The target was a bacterial NUDIX hydrolase, with this sequence: MAAGEPEVVAAGGILIRPGPAGPEVLVVHRPRYDDWSFPKGKQDPGETPEQTARREVGEETGITATLGPYLGVVRYRDHCDQPKVVHYWQMAPGPEPPVAPDDEVDRLLWCAPEAAARLLTYPHDRALLGRLEGHR

The 73-residue minibinder began as: SEENQRIRVEIRQILIGLLELDAAIRRNMPAGSPLRAQLVAIVLALIDAARALLAAVPNDDGDDDDDRPRRRR

Computed backbone of the complex, before any changes:
Amino acid sequence: MAAGEPEVVAAGGILIRPGPAGPEVLVVHRPRYDDWSFPKGKQDPGETPEQTARREVGEETGITATLGPYLGVVRYRDHCDQPKVVHYWQMAPGPEPPVAPDDEVDRLLWCAPEAAARLLTYPHDRALLGRLEGHR
Amino acid sequence: SEENQRIRVEIRQILIGLLELDAAIRRNMPAGSPLRAQLVAIVLALIDAARALLAAVPNDDGDDDDDRPRRRR
């Protein structure tokens, strides 16, 4: 029974904006892993998952974003065999340009959802694109 | 190795260029145009190929904190 195994809680967001050729989503590159994903990070003590998502998106993208629809969870085991649960929200970005404020992320790209589907490294991130509301 | 990292940097630059090309096609060509749809399909296939190239080049040079999903079968 897996009930006694602690899950690492994380949260993040899919920032989506209108663009001249249709909606665009923000994807980040992490040079340490050479991967493409959505901004997310681990919950700090005392945070709700909503607070974590807002904080981590702000930290990783430099964008203050408004939480929209909850998109649910992604669950996986990492390379340390640690079970993780990641909560995701669709988010509306504020007006600021994306900035890579730390060394965790070095590129931030606004791209069409079809291009994001090809760019994203992990199948569970690609599946999140199908959960987005109000634009397709 | 340093050679693998150099190769991965070049592949990543190609991938970013393909994303910019996808955006340029979508922005500058009429929605619903059969030519636009054809060009987008080709660019998306090139993105798939660039991802496959990147996956083929080793990336594991001292990764001691790895929160990525496991990939073992």

Every structure and binding verdict here came from computation, not from experiment.

We began with Arg6Ala+Arg26Lys+Ala55Lys, whose complex was predicted to be far looser than that of the starting design, our first incumbent. Of these binder positions, only Arg26 had steady contacts, lying against the target's Ala112 and pairing with its Glu114. The mutant could not be placed reliably, so the cause stayed open.

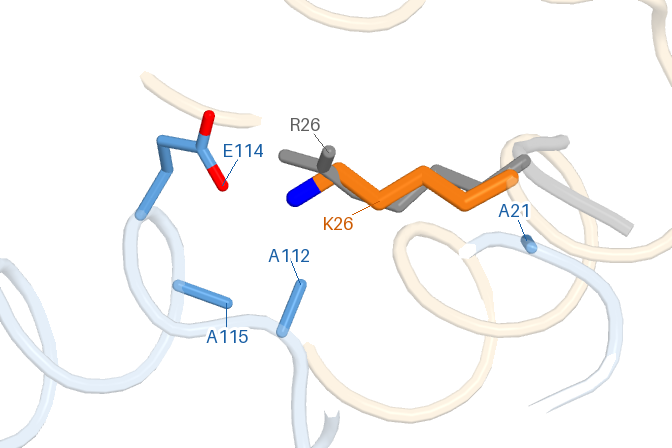
Arg26Lys laid onto the earlier pose, with the old side chain gray, the new one orange, and target residues including Ala112 and Glu114 blue. Dashes in these pictures mark polar contacts in a single prediction; the text goes by what most predictions agree on, which may be fewer bonds.

Predicted binding after Arg68Gln was on par with the incumbent's, and the incumbent stayed. In the binder's tail loop, glutamine kept the backbone hydrogen bond to the target's His79, gave up packing against its Tyr33 and gained a hydrogen bond to its His124, perhaps an even trade.

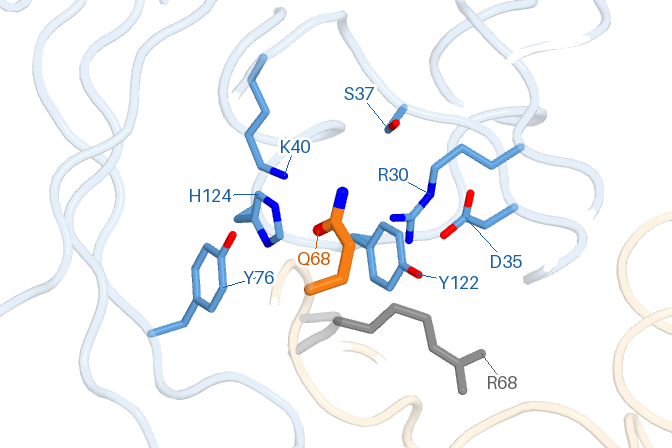
Arg68Gln near the target's Tyr76, Tyr122 and His124.

As far as modelled binding went, Arg12Leu+Asp65Glu+Asp66Glu was detrimental. In the binder's first helix, Arg12 had formed a salt bridge with the target's Asp34, which leucine cannot do. That may have mattered, but two tail residues changed as well, and no trustworthy structure emerged.

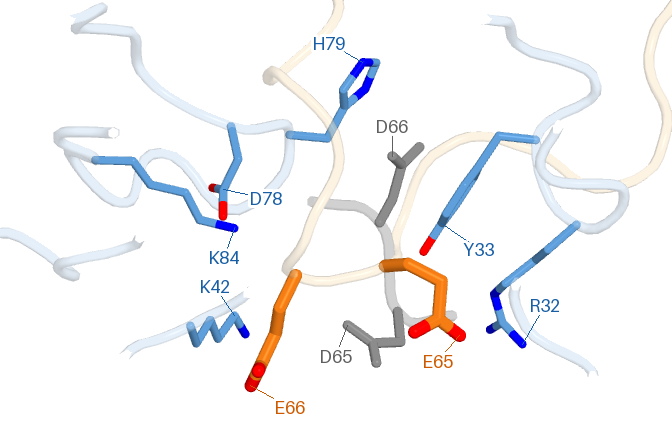
Asp65Glu and Asp66Glu on the earlier pose, near the target's Arg32, Tyr33 and His79.

Leu54Val+Asp65Pro+Asp66Asn was classified as neutral for predicted affinity and was not kept. The binder shifted, and its Asp67 lost bonds to the target's Arg30 and Tyr76. The contacts did not explain why this cost so little.

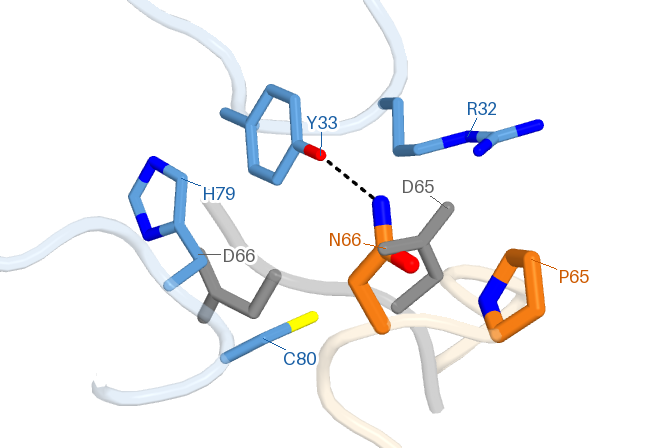
Asp65Pro and Asp66Asn beside the target's Tyr33, His79 and Cys80.

With Asp48Glu+Asp65Gly+Arg68Gln, the complex was predicted to be far tighter, and this mutant became the incumbent. In the binder's second helix, Glu48 kept the salt bridge to the target's Arg118. In the tail, Gln68 hydrogen-bonded to the target's Tyr122, and Asp66 paired with the target's Lys42, possibly helped by glycine's flexibility. Arg68Gln alone had been neutral, so the gain seemed to need at least one of its companions.

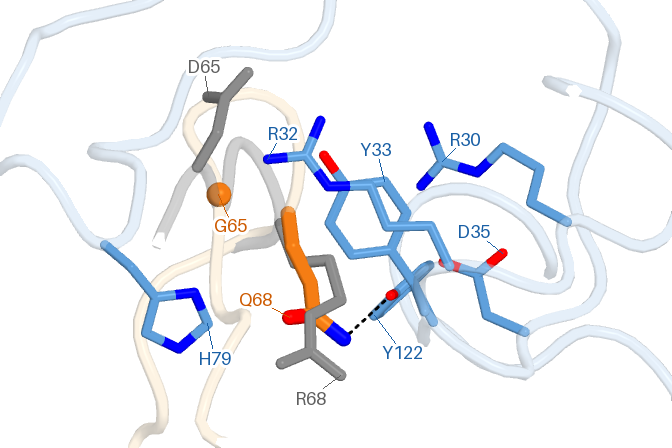
Arg68Gln and Asp65Gly among the target's Tyr33, His79 and Tyr122.

Computed binding after Leu54His was better than the incumbent's, so it was carried forward. Leucine, on the second helix, had only grazed the target's Asp34. Histidine rested against it and formed a hydrogen bond, suggesting that this carboxylate preferred a polar partner.

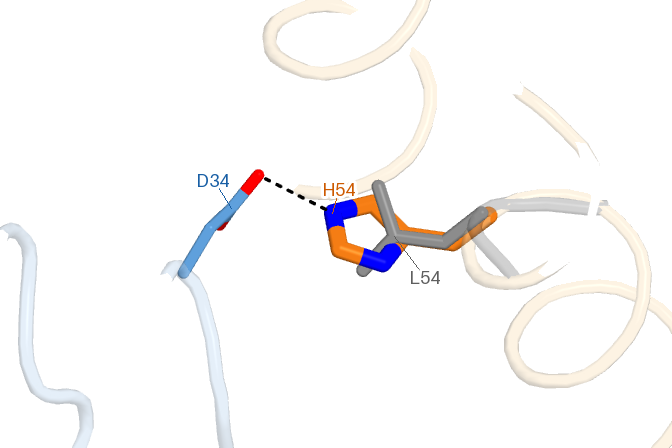
Leu54His beside the target's Asp34.

For predicted binding, Ile16Thr+His54Leu+Gln68Arg was strongly detrimental. The binder's Thr16 gained a hydrogen bond to the target's Arg107, but the two reversions removed hydrogen bonds to the target's Asp34, His79 and Tyr122. Those losses plausibly outweighed the gain.

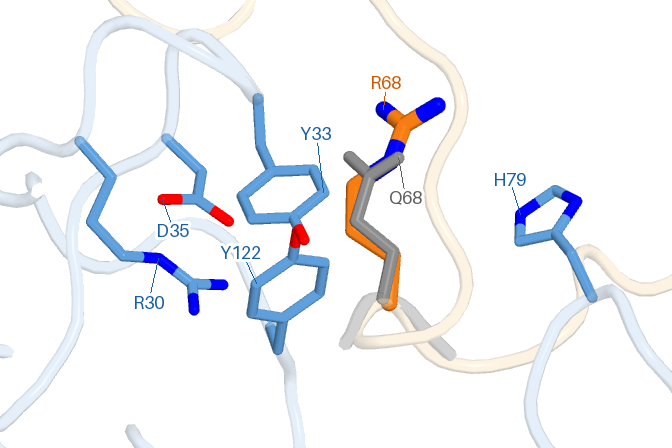
Gln68Arg near the target's Tyr33, His79 and Tyr122.

Glu48Asp was classified as reducing predicted affinity. Either acid paired with the target's Arg118, but with the shorter one the binder's Ile47 lost contact with the target's Leu119. Glutamate's reach may have let the helix sit better, and this single reversion supported its share in the earlier gain.

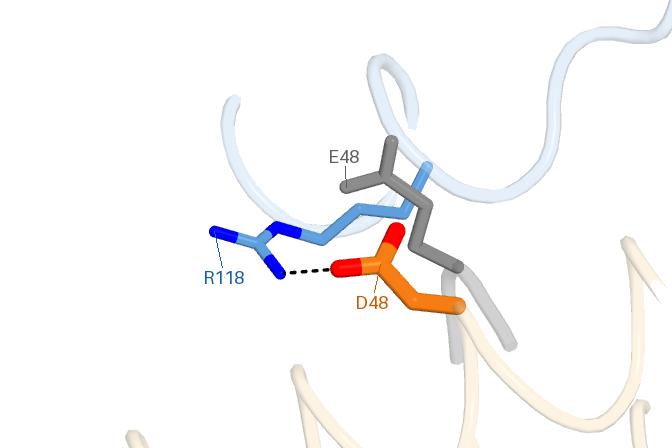
Glu48Asp beside the target's Arg118.

The complex with Gln13Trp+Arg51Glu+Gln68Trp was expected to be much looser than the incumbent's. The binder's Arg51 had hydrogen-bonded to the backbone of the target's Arg118, and Gln68 to the target's Tyr122. Reversed charge or added bulk could have disrupted these contacts, but there was no dependable model to inspect.

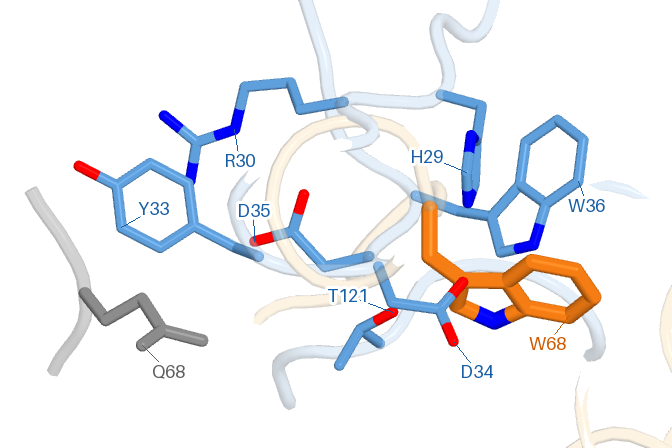
Gln68Trp on the earlier pose, near the target's Arg30, Tyr33 and Asp35.

Modelled binding after Leu44Tyr+Asn59Leu+Asp66Glu was far worse. Binder positions 44 and 66 kept their partners, and Leu59 settled against the target's Tyr33. Elsewhere, the binder's Asp63 lost its salt bridge to the target's Arg32, and Arg26 left the target's Ala112, but this hardly explained so large a drop.

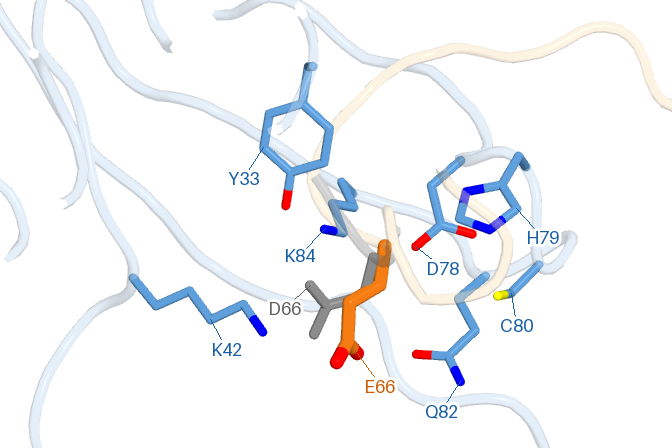
Asp66Glu with the target's Lys42 and Lys84.

As far as predicted binding went, Arg8Met+Ile47Tyr+Gly65Leu was highly detrimental. It removed a charge that had paired with the target's Asp34, enlarged a side chain lying against the target's Arg118 and Leu119, and replaced the tail's flexible Gly65. With the binder's placement uncertain, any of these could have contributed.

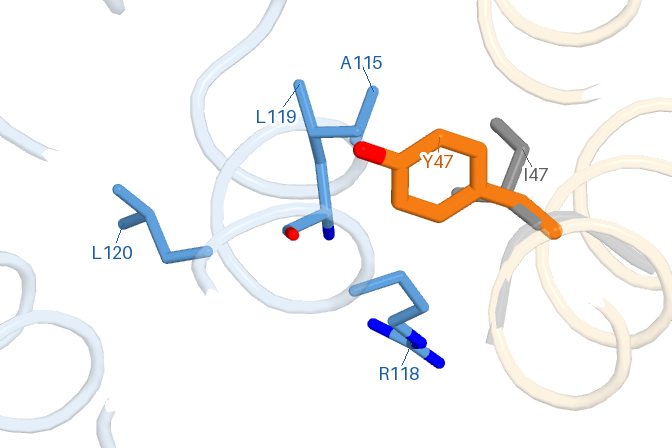
Ile47Tyr on the earlier pose, by the target's Arg118 and Leu119.

Glu48Arg+Arg51Gly+Asp63Met was classed as sharply reducing computed affinity. The binder's Arg48 now faced the target's Arg118, turning opposite charges into like ones. Its Gly51 made no lasting contact, and its Met63 could not keep the salt bridge to the target's Arg32. Each change was a plausible liability.

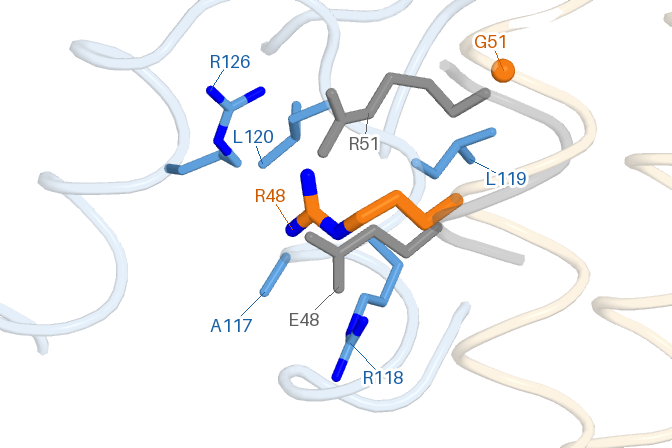
Arg51Gly and Glu48Arg near the target's Arg118, Leu119 and Arg126.

The binder bearing Arg51Glu+Gly62Tyr+Gly65Asp was predicted to form a far looser complex, and its position could not be settled. The binder's Arg51 had again been replaced, but so had two tail glycines near the target's Arg32, so lost flexibility was another candidate.

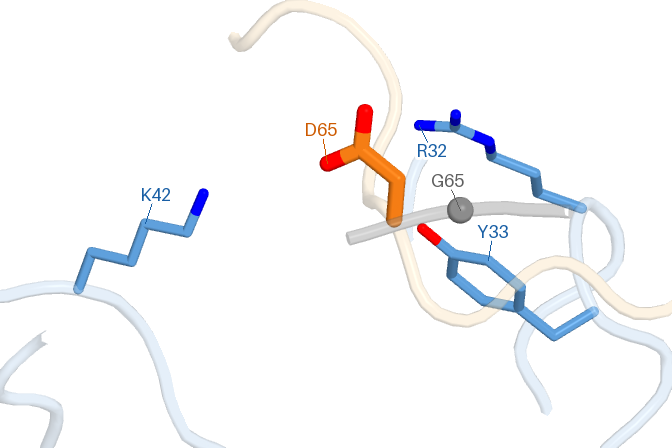
Gly65Asp on the earlier pose, near the target's Arg32, Tyr33 and Lys42.

Expected binding after Leu44Asn+Asp64Asn+Pro69Ile was much worse than the incumbent's. The binder's Leu44 had lain across the target's Glu114, Ala115 and Arg118, while Pro69 had nestled among the target's Tyr76, Tyr122 and His124. A polar amide and the loss of proline's rigid ring may have spoiled those fits, though no reliable structure showed it.

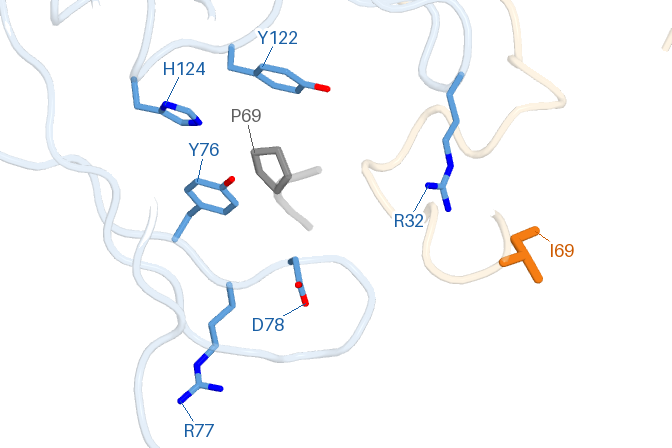
Pro69Ile on the earlier pose, among the target's Tyr76, Tyr122 and His124.

For computed binding, Arg51Lys was strongly detrimental. Lysine kept the charge and still hydrogen-bonded to the target's backbone, although the binder's Ile47 lost touch with the target's Leu119. The contacts explained little of the drop, but this lone substitution suggested that arginine's broad, flat guanidinium group offered something beyond charge.

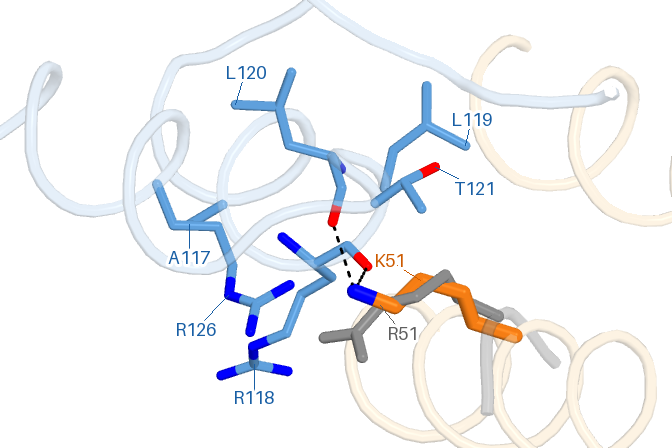
Arg51Lys beside the target's Arg118, Leu119 and Leu120.

Leu15Gln+Leu19Val+Ile47Leu was classified as enhancing predicted affinity and became the incumbent. The binder's Gln15 added a hydrogen bond to the target's Trp36 while staying against its Leu119. Val19 and Leu47 traded that leucine for the target's Leu109 and Ala115, respectively, and the binder's Arg51 gained a hydrogen bond to the backbone of the target's Ala117. Both helices may have fitted better, though no one substitution could take the credit.

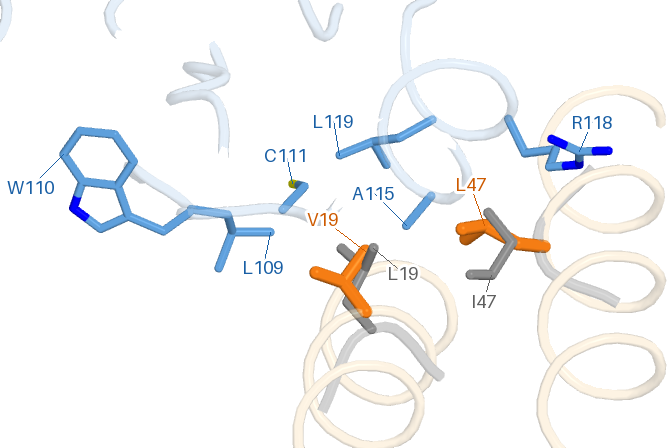
Leu19Val and Ile47Leu with the target's Leu109, Cys111, Ala115 and Arg118.

With Ile16Val+Asp22Phe+Arg27Leu, the modelled complex was about as tight as with the incumbent, which stayed. The binder's Val16 and Leu27 kept their predecessors' partners. Its Phe22 spread over the target's Ala112, Glu114 and Ala115, but its Arg26 and Leu44 lost contact with those alanines, perhaps cancelling the gain.

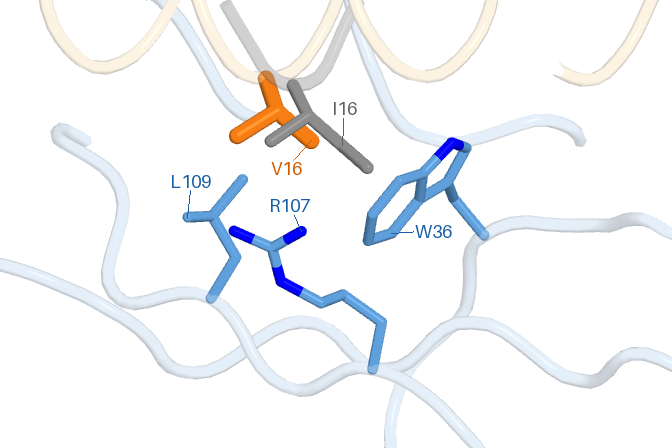
Ile16Val against the target's Trp36, Arg107 and Leu109.

Predicted binding after Val19Phe+Asp64Asn+Asp66Leu was far worse. The binder moved, with its bulky Phe19 reaching the target's Trp110 and its Ile16 leaving the target's Leu109. Binder position 66 exchanged bonds to the target's Lys42 and Lys84 for contact with the target's Tyr76 and Tyr122. Both crowding and the lost salt bridge may have hurt.

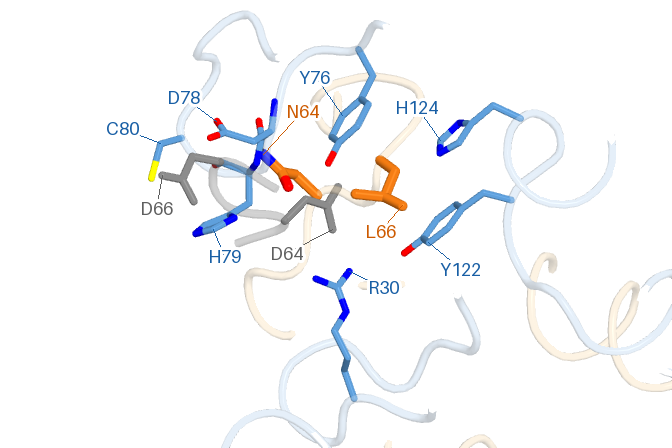
Asp66Leu and Asp64Asn near the target's Tyr76, His79 and Tyr122, with the old binder laid onto the new pose.

The best design therefore carried Leu15Gln+Leu19Val+Ile47Leu+Asp48Glu+Leu54His+Asp65Gly+Arg68Gln. It was predicted to bind far better than the start, with a confidently modelled interface.

Its sequence was: SEENQRIRVEIRQIQIGLVELDAAIRRNMPAGSPLRAQLVAIVLALLEAARALHAAVPNDDGDDGDDQPRRRR

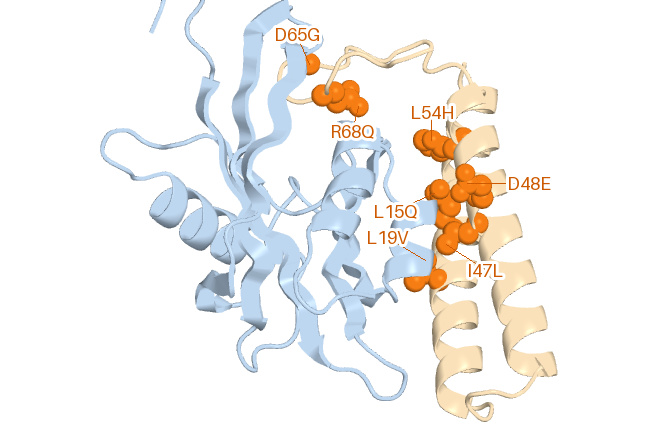
The final complex, with the target pale blue, the binder pale orange, and side chains that differ from the start as orange spheres.

So what did this target want? The predictions favored two helices and a largely acidic tail. The firmest evidence, from single substitutions, concerned the binder's second helix: glutamate at 48 against the target's Arg118, arginine at 51 bonding to the target's backbone, and histidine at 54 for the target's Asp34.

The rest was inferred from contacts and combined substitutions. The models favored moderately sized aliphatic side chains at binder positions 16, 19, 44 and 47, glutamine at 15 for the target's Trp36, and arginines at 8 and 26 for the target's Asp34 and Glu114. In the tail, they favored a flexible Gly65, Asp66 and Asp67 facing the target's basic residues, Gln68 and Pro69 against its aromatic rings, and Arg70 paired with the target's Asp81.

The predictions argued against shortening the binder's Glu48 or replacing its Arg51, even with lysine. Less directly, they also discouraged positive charge at binder position 48, large aromatics at 19, 44 or 47, and swapping the tail's salt-bridging acids for hydrophobic residues.